# Editing a nanobody against a UrcA family protein

The target is a UrcA family protein from *Sinirhodobacter populi*, or possibly one domain of it. The site combines a strand whose backbone is open to hydrogen bonding, a neighboring helix and the chain's C-terminal tail.

Target sequence: MAAVRHIAGLVLPALLASGMARAQDAAPEPPKEEIAYLGIETRMIDPELVEMRAALKGGASDEAITAYLRCAVAQYALIRGMDTARQIRTVVSERFGKWTGEAVYMIGKGHPRGFDRVEAQEMVGECAVKGIPTV

Starting nanobody: QVQLQESGGGLVQAGGSLRLSCAASGTSFGLYDMGWYRQAPGKQREWVAGILFNGIAEYADFVKGRFTISRDNAKNTVFLQMNSLKPEDTAVYYCNRGLFGRSEGNGPWGKGTQVTVSS

All structures and outcomes here are computed, not measured, with each effect drawn from comparing predicted interfaces. Numbering runs sequentially along each chain, without an antibody scheme.

Initially, the binder's CDR1 loop bonds to the target strand at T42 and M44, CDR2 rests on the helix at Y76, I79 and R80, and CDR3 touches strand, helix and tail. Each trial modifies the working design, meaning the best one so far.

## Trial 1: S103→R and G105→R

The predicted effect of S103→R and G105→R on affinity is strongly detrimental. Binder S103 only grazes target L38 and G39, while G105 shares a backbone hydrogen bond with L38. The variant has no reliable placement, so the cause is uncertain, but two long, charged side chains may not fit beside the strand. Neither edit is kept.

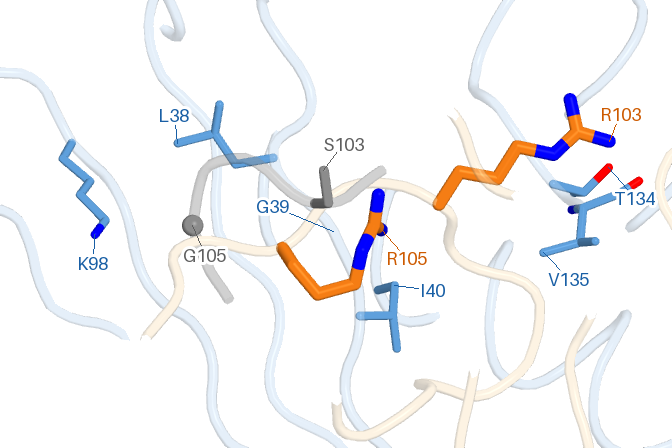
S103→R and G105→R, overlaid on the earlier pose near target L38, G39 and I40, with old side chains gray, new ones orange and target residues blue. Dashes in these pictures mark polar contacts in a single prediction; only those that persist from model to model count as bonds in the text.

## Trial 2: L99→F, E104→L, G105→A and N106→D

With these four edits installed, the nanobody is expected to prove a roughly equivalent binder. Its residue 99 shifts from target Y76 to I79, and residue 104 from target L38 to G39 and E41. Binder A105 retains the backbone bond, while D106 trades contact with target E41 for a salt bridge to K98. These exchanges may cancel out, and the working design stays as it is.

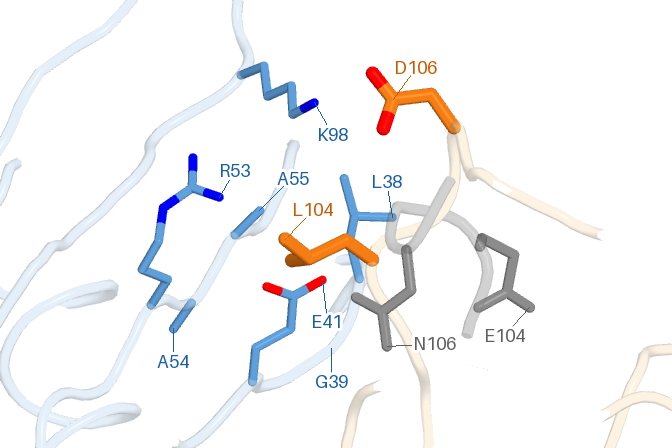
E104→L and N106→D near target L38, G39, E41 and K98, with the old binder overlaid on the new pose.

## Trial 3: Y32→D and L52→R

As long as Y32→D and L52→R are included, the binder is predicted to fall far short of the working design. Binder Y32 lies against target R43, and L52 against target Y76, I79 and R80. No trustworthy complex emerges after the edits. Aspartate might attract R43 but sacrifices a broad ring, and arginine may be repelled by R80. Both are dropped.

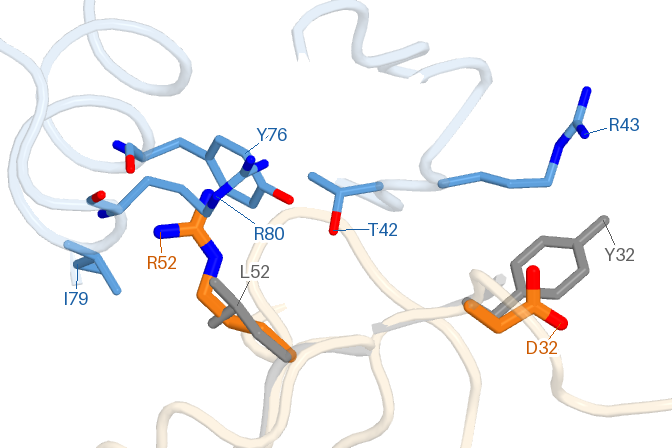
L52→R and Y32→D, overlaid on the earlier pose beside target R43, Y76, I79 and R80.

## Trial 4: Y32→W, D33→T, F53→Y and N106→L

With this set in place, predicted binding falls sharply, and the binder's position becomes uncertain. Binder D33 hydrogen-bonds to target T42 and Y76, an arrangement threonine may not reproduce. The other edits alter residues touching target R43, M44, R80 and E41, so the blame cannot be assigned. The set is discarded.

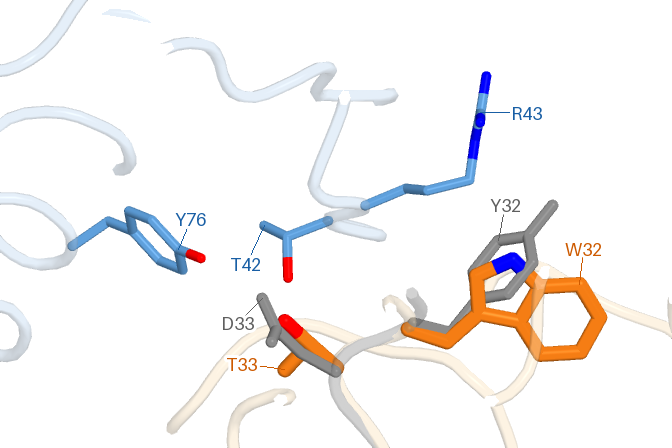
D33→T and Y32→W, overlaid on the earlier pose with target T42, R43 and Y76.

## Trial 5: L31→G and Y32→F

One would expect the L31→G, Y32→F variant to bind more tightly than the working design. Binder G31 keeps the backbone bond to target M44, which needs no side chain, and F32 lies on target R43 as tyrosine did. These unchanged contacts do not explain the gain. Both edits enter the working design.

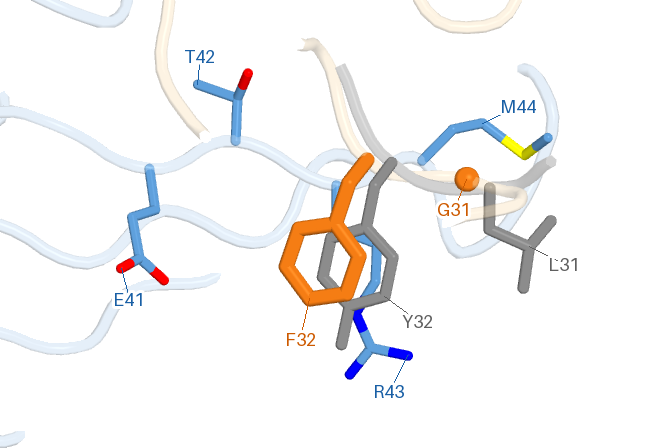
Y32→F and L31→G beside target E41, T42, R43 and M44.

## Trial 6: G31→D, F32→L, D33→L and E58→L

With these edits in place, modelled binding is far weaker than for the working design, and no dependable pose is found. Leucine cannot make binder D33's side-chain hydrogen bonds, which is one plausible cause. The binder also loses its ring against target R43 and changes residues touching target M44 and I79. Nothing carries forward.

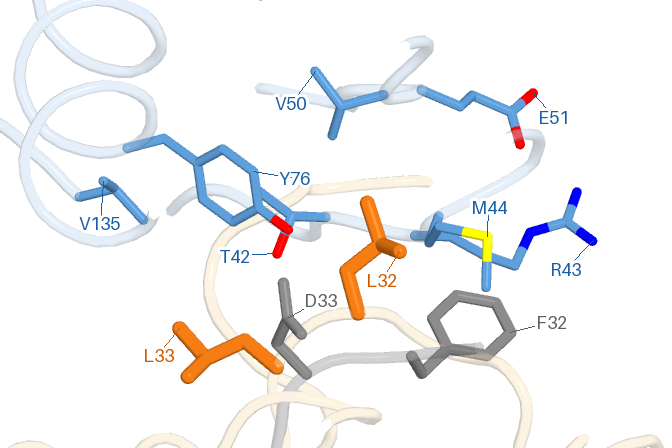
D33→L and F32→L, overlaid on the earlier pose near target T42, R43, M44 and Y76.

## Trial 7: D33→S and F100→L

The computed effect of D33→S and F100→L on affinity is severely detrimental. In the working design, binder F100 touches target Q75, I79, T134 and V135. Leucine offers less surface, and serine may be too short to replace binder D33's bonds. Either could explain why the variant cannot be placed reliably, and both are rejected.

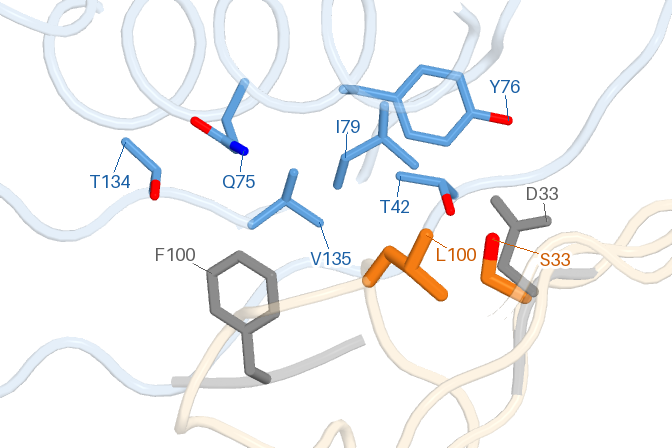
F100→L and D33→S, overlaid on the earlier pose among target T42, Q75, Y76, I79 and V135.

## Trial 8: L52→Y, F53→W, E58→V and L99→F

With this group installed, the nanobody is predicted to prove a far inferior binder. All four original residues touch the target helix around Y76, I79 and R80. Three become larger, so crowding is a reasonable guess, though there is no credible pose to check. L99→F was tolerated in trial 2, in different company. The working design is unchanged.

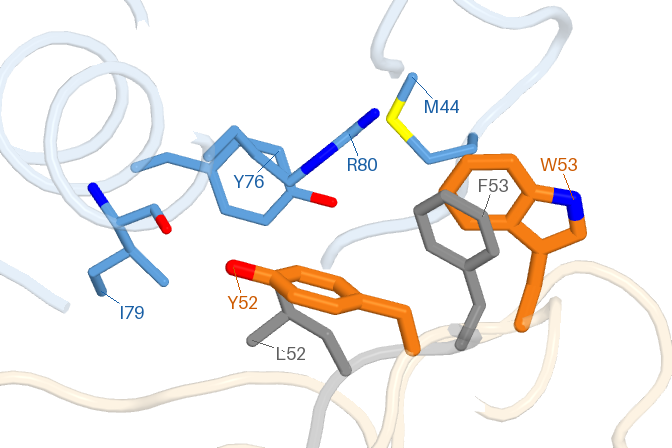
L52→Y and F53→W with target M44, Y76, I79 and R80.

## Trial 9: F32→Y, G101→A, R102→N and E104→P

As long as these four edits are included, the binder is expected to outbind the working design by a wide margin. Its restored Y32 still lies on target R43, and A101 makes no steady contact. Binder N102 now meets target P133, whereas arginine only brushed the strand. Binder P104 forms a backbone bond with target I40, while the bond from binder G105 to target L38 disappears.

Unedited neighbors adjust too. Binder S103 settles against target I40 and hydrogen-bonds to Y68, and binder F100 leaves target V135 and gains A72. Proline restricts the backbone and may hold CDR3 in a better-fitting shape, though no edit is isolated here. All four join the working design.

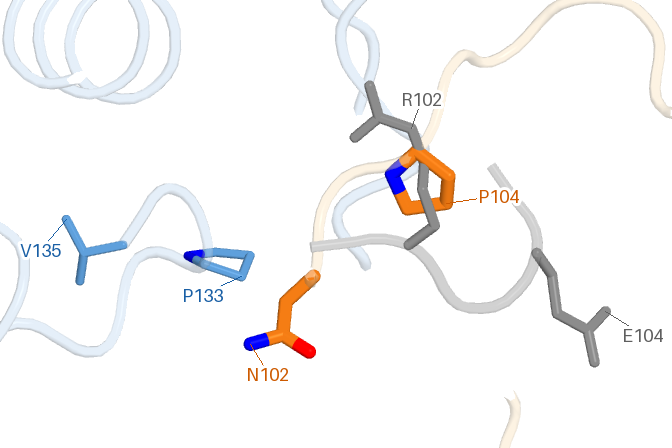
R102→N and E104→P with target P133 and V135, the old binder overlaid on the new pose.

## Trial 10: P104→A and G107→L

With P104→A and G107→L in place, predicted binding falls. Binder residue 104 bonds to the backbone of target L38 instead of I40, and L107 loses glycine's backbone bond to target E41. Binder S103 lets go of target Y68. New contacts, including binder F100 on target Y76, apparently do not compensate. Neither edit is retained.

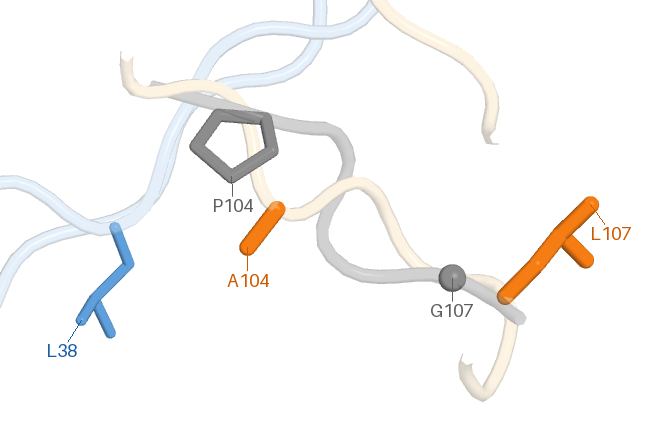
P104→A and G107→L near target L38, with the old binder overlaid on the new pose.

## Trial 11: Y32→V and P104→V

One would expect the Y32→V, P104→V variant to bind much more weakly than the working design. Binder V32 still touches target R43, but V104 bonds to the backbone of target Y37 instead of I40. CDR3 appears to slide along the strand, and its F100 loses target A72 and Q75. The pair is set aside.

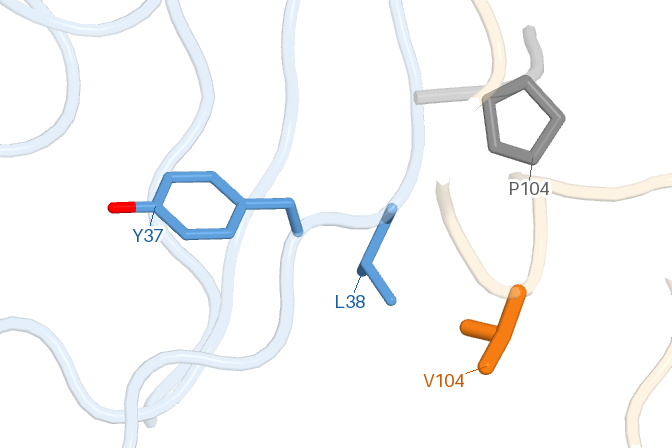
P104→V beside target Y37 and L38, with the old binder overlaid on the new pose.

## Trial 12: L52→E and G98→I

With L52→E and G98→I in place, computed binding is far weaker than for the working design, with no convincing complex. Glutamate could pair with target R80, but it also puts charge where leucine covers target Y76 and I79. Binder G98 only skims target I40, and a branched side chain there might distort the loop. Both edits are dropped.

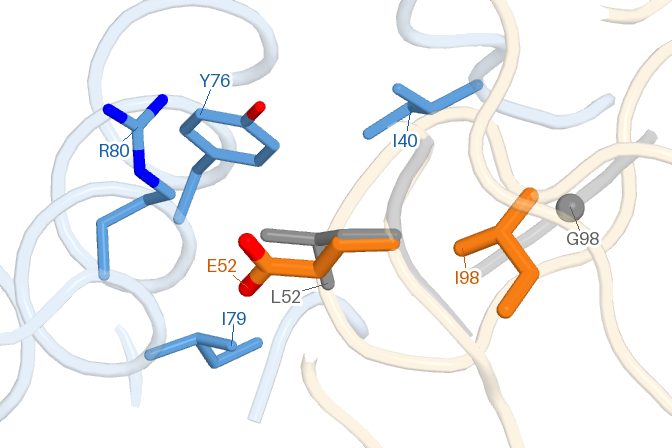
L52→E and G98→I, overlaid on the earlier pose with target I40, Y76, I79 and R80.

## Trial 13: N54→M, R97→N, P104→M and N106→R

The expected effect of these edits on affinity is heavily detrimental. Binder M54 gains contact with target R80, N97 still touches target E41, and R106 forms a salt bridge to that glutamate. However, binder M104 rests on target L38 and G39 without the I40 bond. Binder L52 and L99 lose target I79, and F100 loses target A72. The added contacts seem unable to offset the disturbed fit, and none of the edits is kept.

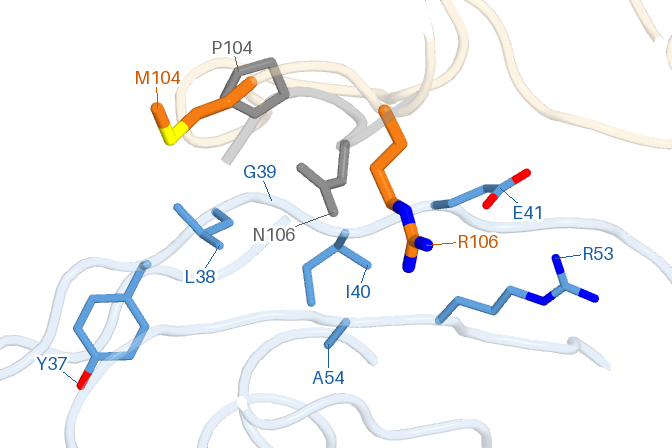
N106→R and P104→M near target L38, G39, I40 and E41.

## Trial 14: F100→I and P104→N

With F100→I and P104→N installed, the nanobody is predicted to be a much poorer binder. Its F100 sits among target I40, T42, A72 and Q75, whereas isoleucine reaches I40 and V135. Binder N104 hardly meets the strand, and S103 loses target I40 and Y68. Both the ring and the loop's shape may matter. The working design stands.

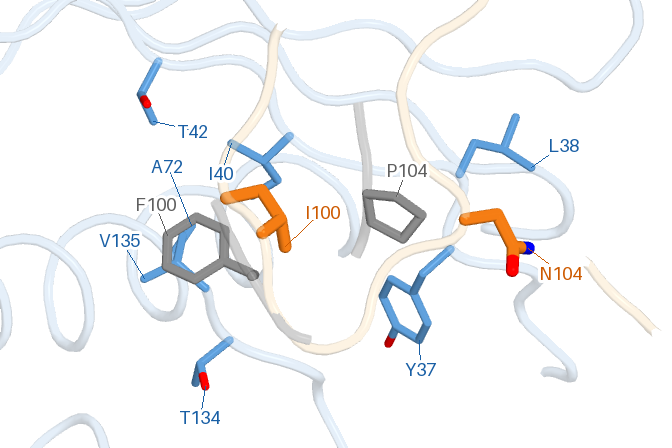
F100→I and P104→N among target L38, I40, T42, A72 and V135.

## Trial 15: F100→V and G107→F

As long as F100→V and G107→F are included, the binder is expected to underperform the working design badly. Its pose shifts, leaving V100 in only glancing contact with target I79, T134 and V135. Binder F107 loses the bond to target E41, and S103 again loses target I40 and Y68. Binder P104 is still present, which suggests proline alone cannot secure the fit. The edits are not adopted.

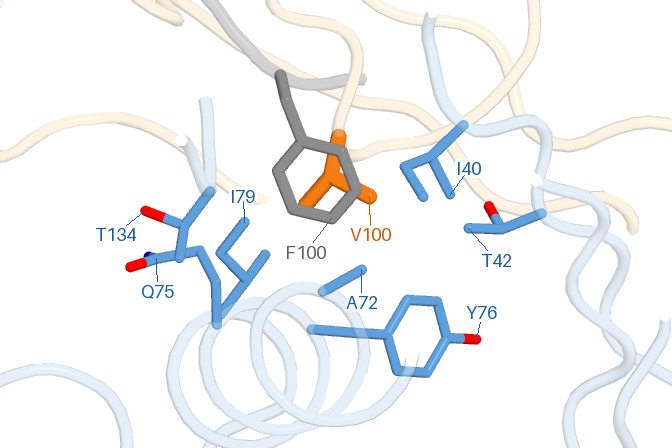
F100→V with target I40, T42, A72, Q75 and I79.

## The final design

The best design comes from trial 9 and is predicted to bind far better than the starting nanobody. Its net edits are L31→G, G101→A, R102→N and E104→P.

Final sequence: QVQLQESGGGLVQAGGSLRLSCAASGTSFGGYDMGWYRQAPGKQREWVAGILFNGIAEYADFVKGRFTISRDNAKNTVFLQMNSLKPEDTAVYYCNRGLFANSPGNGPWGKGTQVTVSS

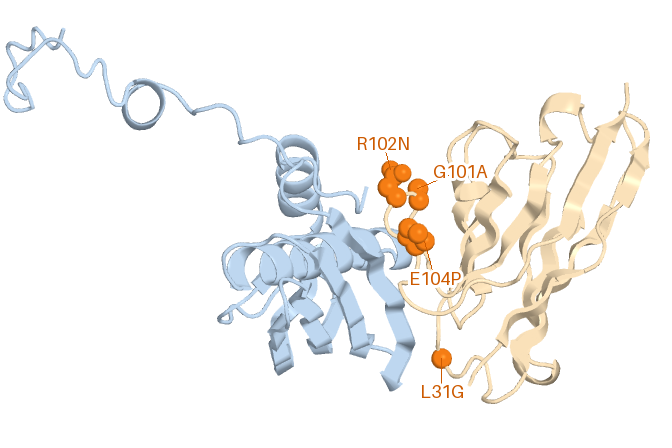
The whole final complex, with the target pale blue, the binder pale orange and side chains that differ from the start as orange spheres.

## What this target wants from a binder

The predictions favor backbone hydrogen bonds along the target strand: binder G31 to M44, D33 to T42 and P104 to I40, with binder G107's backbone also bonding to target E41. Every variant replacing P104 loses its I40 bond and fares worse. Nearby, the favored design uses the small polar residues N102 and S103 to reach target P133 and Y68.

They also favor phenylalanine at binder position 100, between strand and helix, and leucine at 52 against the helix, supported by L99. In CDR1, they favor an aromatic ring at 32 against target R43, either tyrosine or phenylalanine, and aspartate at 33 to bond with target T42.

Changes to avoid in the binder include charge at 52, smaller aliphatic residues at 100, replacing D33 or P104, and bulky substitutes for glycines 98, 105 and 107. Since edits always come in groups, each of these preferences is an inference. Overall, the predictions favor preserving CDR3's fit along the strand over adding a salt bridge at its edge.